The target is a bacterial DUF4258 domain-containing protein.

Target sequence: MRIIYTRHFCEQLEERKRNSPVPLTIELIEDTIKNPDLVMQDPKYSKREWRIKKVAGRCFKVIVEDMGKEIVAITLMFDRTLRRKGLCR

Starting nanobody, numbered sequentially along the chain: QVQLAESGGGLVQPGGSLRLSCSASGGDFSSMIMGWYRQAPGKQRELVASIFPGEPSITNYADSVKGRFTISRDNVEKRVYLEMNNLKPEDTAVYYCNADLDYREYWGQGTQVTVSS

A model of the two together, with the target as the first chain:
């Protein structure tokens, strides 16, 4: 499986690093994409999935498009809505 | 603007059952993350149950209600439900319907559930 990181993803990664509760390493990002704790369908975009990993009591989310041989990483965040709804405790 | 309206609260004896309903309007219901929260007098509001978009829907429950309460949604009727079984006095609270859509949070006005002899 090949992961493609867009320019937008890389820009978001650099922005998120400033306030991240943990180091946002390529290892963490790839582990989240390849071995998520939870996968959800994006409710707005049928071609997108949420890959979610519990990290330090928070929901680390990478939004991807899975194209079979390739996964396109779209963006990343610590999703507070999922945390408020009881995930990633 | 999303609007939420709860119904189904009331007075019930210990061991009894109630079904709460919440209707939603003003948004794409099938995309909403729905939840039930409760607040007892003198306590902080706490999550009771949540249900996420998708089929099958992912659900989550507070430990204190797991196995007794069931959350469900009906995307056609635009409703979320909380089936409450084996009710206990400690379940007494105002129950609030909650929705998240497009990173905005919405609340109903609440419905009182009282479990007492």
């Amino acid at each position: 499986m090949r992961i493609i990181y867009t320019r937008h993803f890389c820009e978001q990664l650099e922005e998120r690093k400033r306030n991240s509760p943990v180091p946002l390493t390529i290892e963490l990002i790839e582990d989240t994409i390849k071995n998520p704790d939870l996968v959800m369908q994006d409710p707005k975009y049928s071609k997108r999935e949420w890959r979610i990993k519990k990290v330090a009591g928070r929901c680390f989310k990478v939004i991807v498009e899975d194209m079979g041989k390739e996964i396109v990483a779209i963006t990343l965040m610590f999703d507070r809505t999922l945390r408020r709804k009881g995930l990633c405790r | 603007q999303v609007q939420l309206a709860e119904s189904g609260g009331g007075l019930v004896q210990p061991g009894g059952s109630l079904r709460l309903s919440c209707s939603a309007s003003g948004g794409d219901f099938s995309s909403m993350i729905m939840g039930w929260y409760r607040q007892a007098p003198g306590k902080q509001r706490e999550l009771v149950a949540s249900i996420f978009p998708g089929e099958p829907s992912i659900t989550n429950y507070a430990d204190s209600v797991k196995g007794r309460f069931t959350i469900s949604r009906d995307n056609v009727e635009k409703r979320v439900y909380l089936e409450m079984n084996n009710l206990k006095p400690e379940d007494t609270a105002v129950y609030y319907c909650n929705a998240d859509l497009d990173y905005r949070e919405y609340w109903g006005q609440g419905t009182q559930v009282t479990v007492s002899s």

All structures and outcomes here are computed predictions of the binding interface, not measurements.

## Round 1

Is S30R/P53V/E55Q positive, negative or null for affinity? Positive, the prediction says, and all three mutations carry forward.

In the binder's CDR1, R30 grazes target P43, which serine did not steadily reach. In CDR2, V53 trades proline's packing on P43 for light contact with target M40 and P43, while position 55 stays unengaged. Binder I33 gains packing on target T81 and L82, but other contacts are lost, so no single cause stands out.

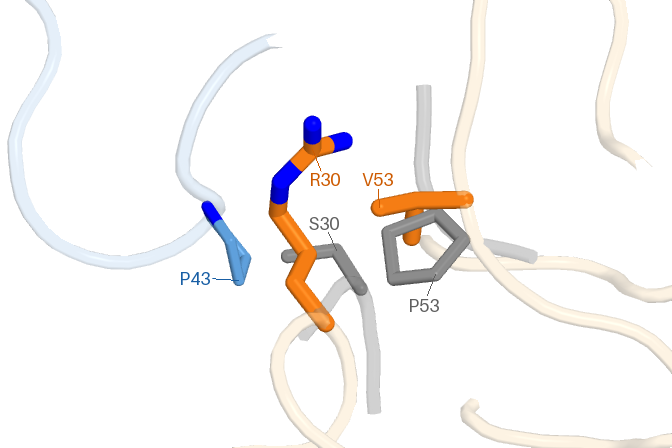
P53V and S30R near target P43, with old side chains gray, new ones orange and target residues blue. The close-ups each come from a single predicted structure, whose polar contacts are dashed; only those that persist from model to model count as bonds in the text.

## Round 2

Would D28N/I58V help or hurt the interaction? It is predicted to hurt.

In CDR1, N28 gives up aspartate's negative charge and its glancing contact with target K44. In CDR2, V58 still meets target L38, M40 and L87, but with one carbon fewer. Weaker attraction or thinner hydrophobic packing could explain the drop.

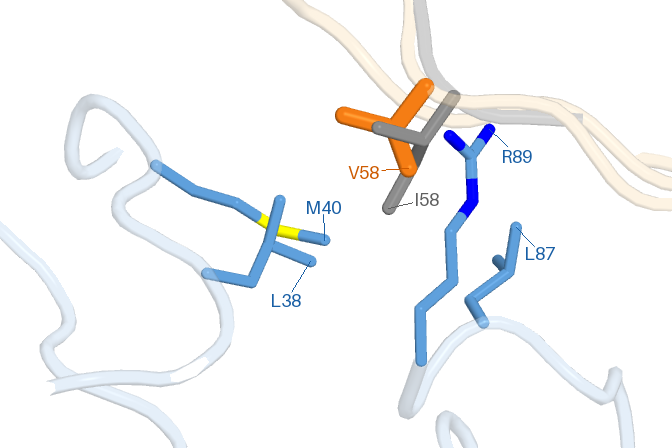
I58V beside target L38, M40, L87 and R89.

## Round 3

Does G54A/S57R outperform the best design so far? Yes, it is expected to bind better, and both CDR2 mutations are kept.

A54 adds a methyl group that brushes target P43, while position 57 has no lasting contact before or after. Binder Q55 now packs against target Q41 and hydrogen-bonds to its backbone. A better-seated loop may outweigh the packing lost on target L82 and L87.

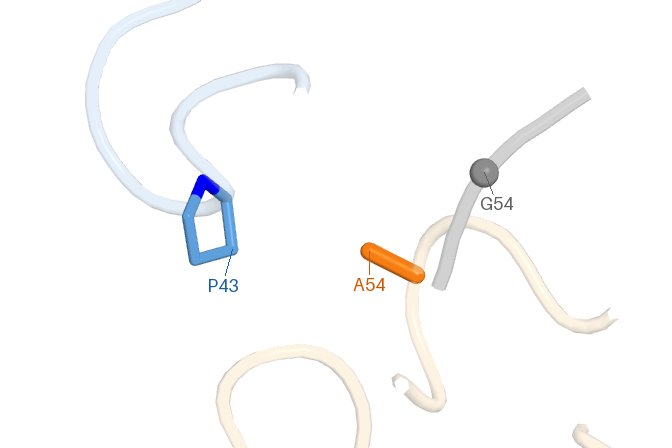
G54A near target P43, with the old binder laid onto the new pose.

## Round 4

Does R30I/G35D/D102Q compromise binding? Yes, severely in the prediction.

No reliable bound structure emerges, so only the old contacts offer clues. Binder R30 grazed target P43, and G35 lay just within reach of target K85. D102, in CDR3, formed a salt bridge with target K44 that neutral glutamine cannot make. Crowding at 35 and lost charge at 102 are both plausible causes.

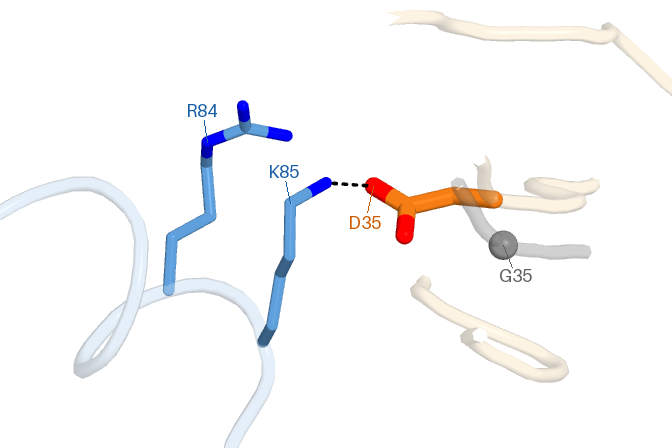
G35D beside target R84 and K85.

## Round 5

How does S31N/G35A rate for affinity: positive, negative or null? Strongly negative, most likely, going by the model.

In CDR1, N31 packs on target P43 as serine did, and A35 presses closer to target K85 than glycine. Meanwhile binder I33 leaves target T81, F52 leaves P43 for L82 and L87, and Q55 loses its backbone hydrogen bond. The added bulk seems to shift the whole fit.

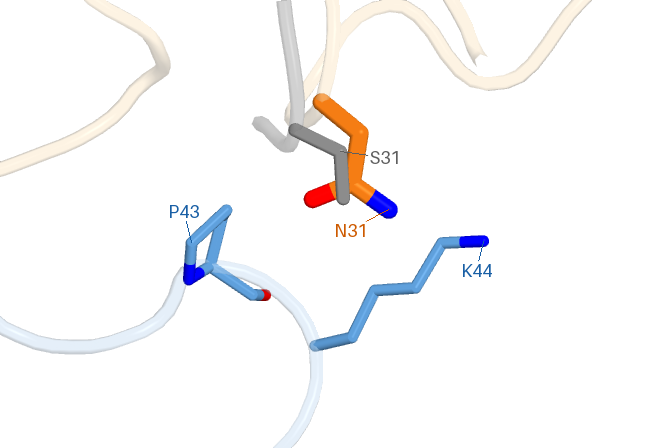
S31N beside target P43 and K44.

## Round 6

Would I33D/A54Y help or hurt? Hurt, and badly, according to a prediction that finds no dependable pose.

Binder I33 rested against T81 and K85 on the target's helix. Aspartate might seem a good partner for lysine, but it removes a hydrophobic surface and is costly to bury. Tyrosine also puts a large ring where A54 just reached target P43.

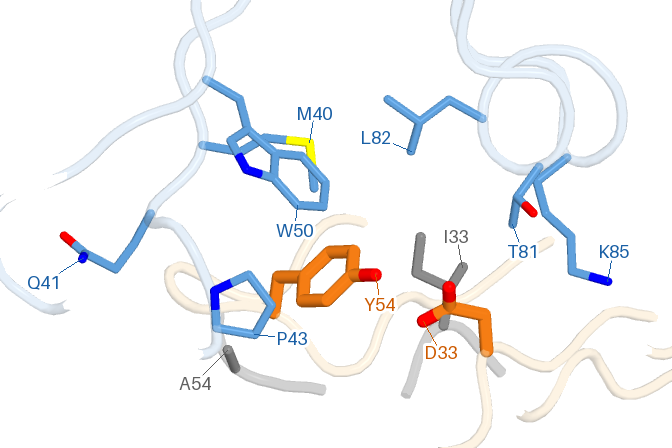
A54Y and I33D among target M40, P43, W50, T81 and K85.

## Round 7

Does R30S/I33Q bind better than the best design so far? No, it is predicted to fall far behind, with its placement uncertain.

Serine at binder position 30 restores the starting residue, giving up only a light touch on target P43. That makes I33Q the likelier culprit. Even uncharged, a polar side chain seems a poor substitute for isoleucine against target T81 and K85.

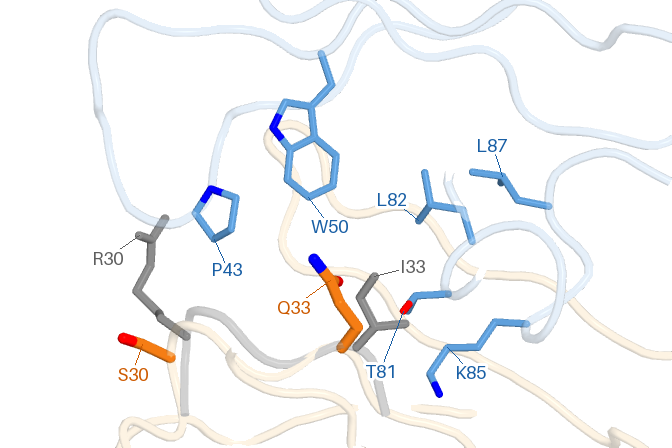
I33Q and R30S with target P43, T81, L82 and K85.

## Round 8

Does R30K/S31A/Q55S weaken binding? Yes, the modelled interaction suffers.

Binder K30 and A31 keep the contacts their predecessors had with target P43. The visible loss is in CDR2, where Q55 packed on target M40 and Q41 and hydrogen-bonded to the Q41 backbone. S55 only skims Q41, probably because serine is too short.

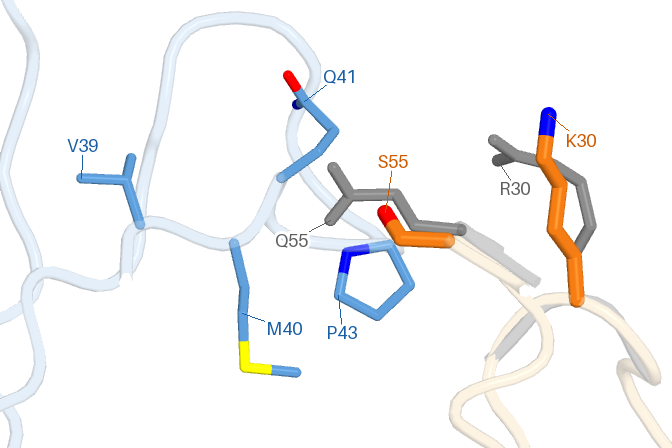
Q55S and R30K near target V39, M40, Q41 and P43.

## Round 9

Is P56D/I58F/N98D positive, negative or null for affinity? Positive, most likely, in the computed complex, and all three join the best design so far.

In CDR2, I58 had come to pack only on target L38, whereas the broader F58 covers L38 and M40. Position 56 stays out of steady contact. In CDR3, D98 turns asparagine's hydrogen bond to target K85 into a salt bridge, and binder E105 also pairs with that lysine. Fuller packing and better charge matching may both contribute.

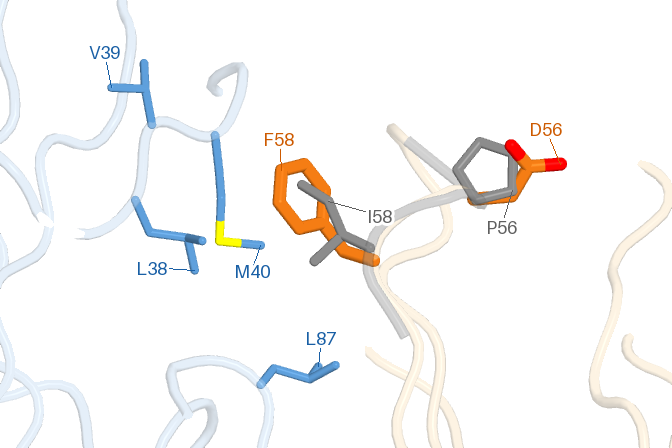
I58F and P56D near target L38, V39, M40 and L87.

## Round 10

Would F52Q/D100T help or hurt the interaction? It is expected to hurt greatly, and no trustworthy complex is found.

Binder F52, in CDR2, lay against the hydrophobic patch of target M40, P43 and W50. D100, in CDR3, packed on target T81 and formed salt bridges with R84 and K85. Glutamine lacks the ring and threonine the charge, so either could be responsible.

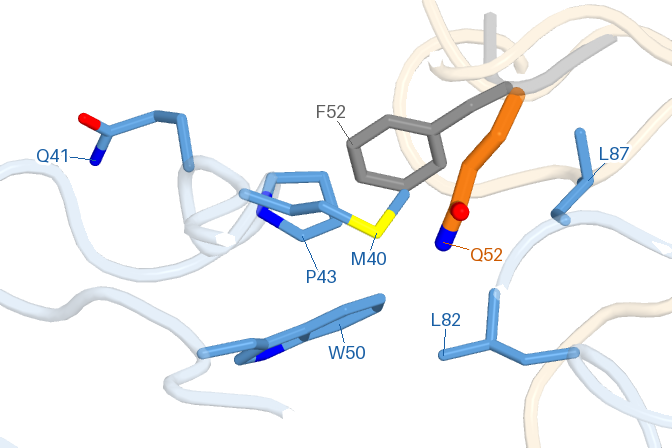
F52Q by target M40, P43 and W50, with the variant laid onto the earlier design's pose.

## Round 11

Does T59S/D98E/D100S outperform the best design so far? No, predicted binding is much poorer.

Binder S59 grazes target L87 as threonine did, and E98 keeps the salt bridge to target K85. S100, however, offers only a hydrogen bond to K85, abandoning T81 and R84. Binder E105 also loses K85, and Q55 leaves target M40. The missing carboxylate at 100 is the leading suspect.

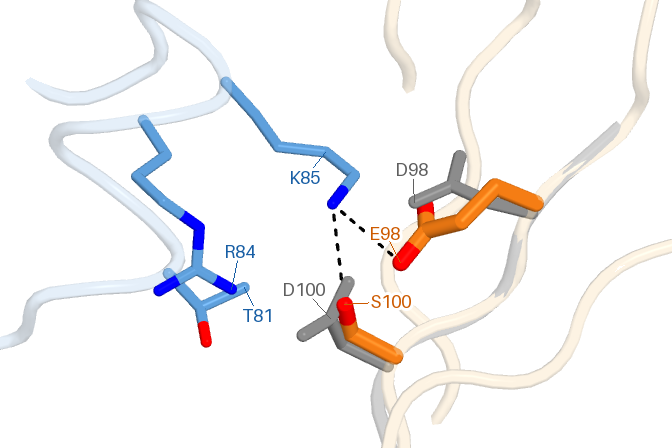
D100S and D98E facing target T81, R84 and K85.

## Round 12

Does R30M/G35E/I51V compromise binding? Yes, the prediction shows a large setback.

Binder M30 and V51 retain faint contacts with target P43 and L87, respectively. Unlike glycine, E35 packs on target K85 and forms a salt bridge with it, so the contacts do not explain the loss. Perhaps there is little room at 35, or too much negative charge already surrounds that lysine.

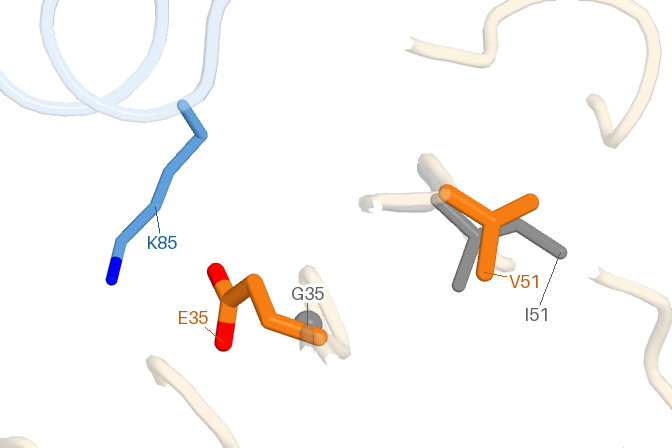
G35E and I51V near target K85.

## Round 13

Does R30Q/Y103R/E105D count as positive, negative or null for affinity? Null, most likely: the prediction hardly moves, and the mutations are not kept.

Binder Q30 brushes target P43 as arginine did. In CDR3, R103 swaps tyrosine's slight contact with target M77 for a position near the like-charged target R16. The shorter D105 loses the salt bridge to target K85, as does binder D100. These changes look unfavorable, and the contacts do not show why they are tolerated.

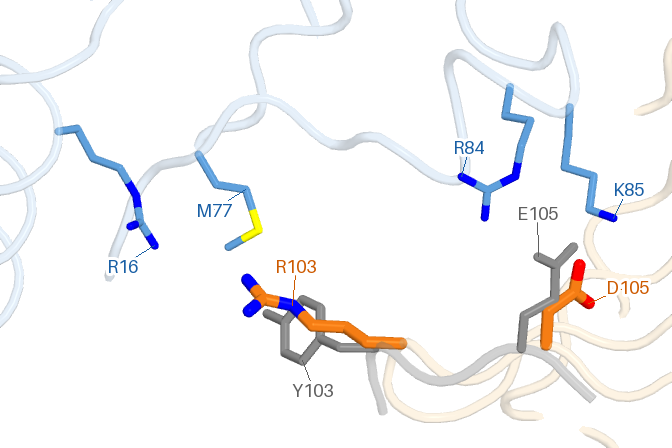
E105D and Y103R with target R16, M77, R84 and K85.

## Round 14

Would G35S/S50D/D102E help or hurt? Hurt considerably, the model suggests, with no convincing pose.

Binder S50, in CDR2, packed on target K85 and hydrogen-bonded to its backbone, and aspartate normally cannot donate such a bond. E102 keeps the charge that paired with target K44 but lengthens the side chain. G35 had no steady contact, yet every variant replacing it has fared much worse, which hints at a need for glycine.

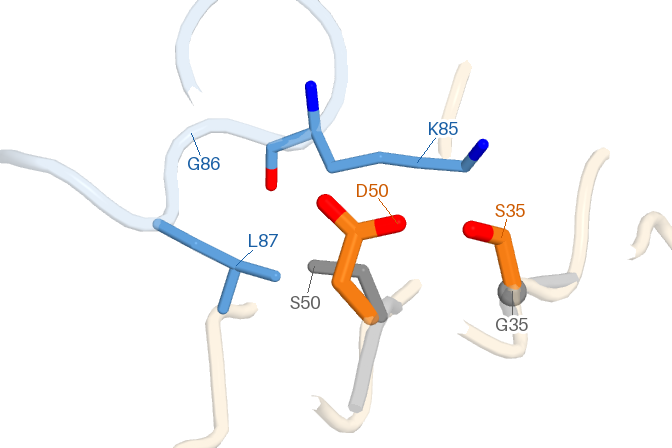
S50D and G35S near target K85, G86 and L87, with the variant laid onto the earlier design's pose.

## Round 15

Does R30Y/Q55S/D98N bind better than the best design so far? No, it is computed to underperform.

Binder Y30 packs more fully on target P43 than arginine did, but S55 loses glutamine's hold on target M40 and Q41. N98 reduces the salt bridge with target K85 to a hydrogen bond, and binder E105 lets go of that lysine too. These losses apparently outweigh the new packing.

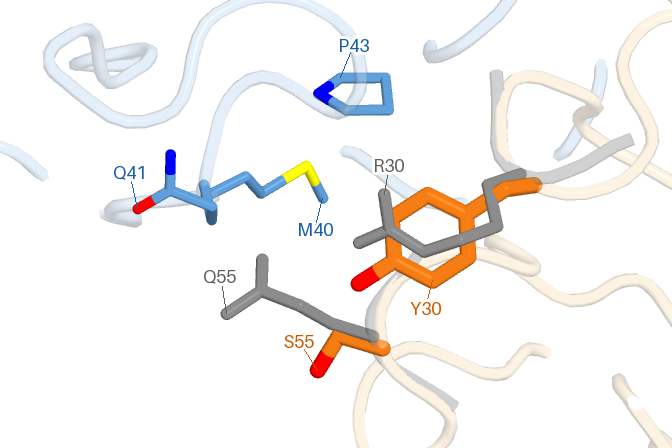
Q55S and R30Y near target M40, Q41 and P43.

## Round 16

Does T59S/D100P compromise binding? Yes, heavily in the prediction, which cannot place the binder with confidence.

Binder T59 only skimmed target L87, whereas D100 engaged target T81, R84 and K85. Proline removes the charge and constrains the CDR3 backbone. Since the threonine and serine variants also fared badly, losing the aspartate is the likelier cause.

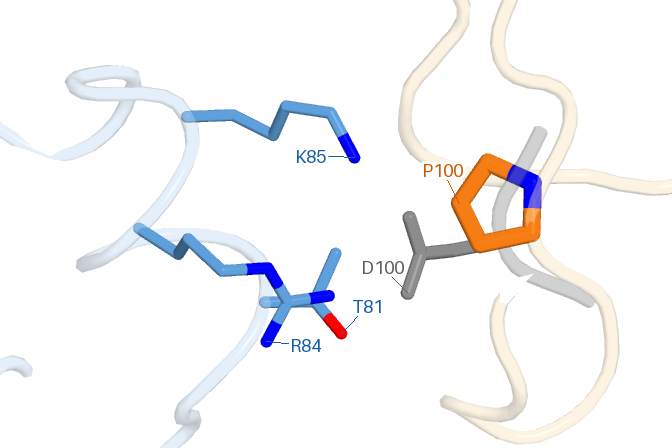
D100P by target T81, R84 and K85, with the variant laid onto the earlier design's pose.

## What the target wants

The best design overall comes from round 9 and carries S30R/P53V/G54A/E55Q/P56D/S57R/I58F/N98D. Its interface is confidently modelled, and it is predicted to bind far better than the start.

Final sequence: QVQLAESGGGLVQPGGSLRLSCSASGGDFRSMIMGWYRQAPGKQRELVASIFVAQDRFTNYADSVKGRFTISRDNVEKRVYLEMNNLKPEDTAVYYCDADLDYREYWGQGTQVTVSS

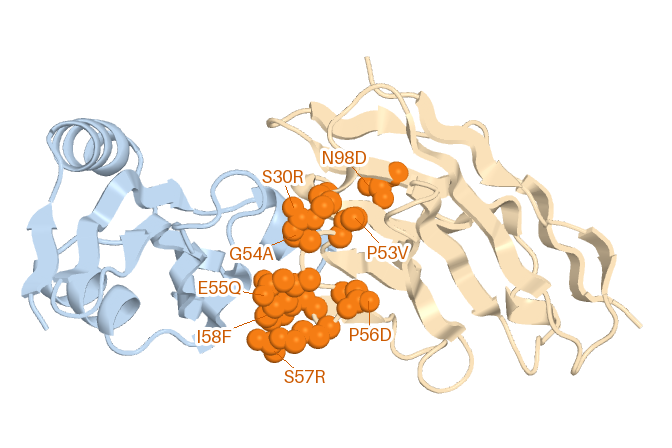
The final complex, with the target pale blue, the binder pale orange and side chains that differ from the start as orange spheres.

Mutations always came in groups, so preferences at single positions are inferences. The predictions favor acidic CDR3 residues facing the target's positive charges: binder D100 at R84 and K85, D98 and E105 at K85, and D102 at K44. Of these, D100 has the strongest support and E105 appears more negotiable. Target K85 is also held by packing from binder I33 and framework L47, and by backbone hydrogen bonds from S50 and framework N60.

On the target's strands and adjoining loop, the predictions favor hydrophobic cover: binder F52 on M40, P43 and W50, and F58 on L38 and M40. Small binder residues at 31 and 54 sit against target P43, and glutamine at 55 is long enough to reach the Q41 backbone.

They disfavor polar replacements for binder I33 or F52, shortening Q55, and losing D100. They also argue against replacing G35 or adding acids at 33, 35 or 50, however tempting the nearby target lysine looks.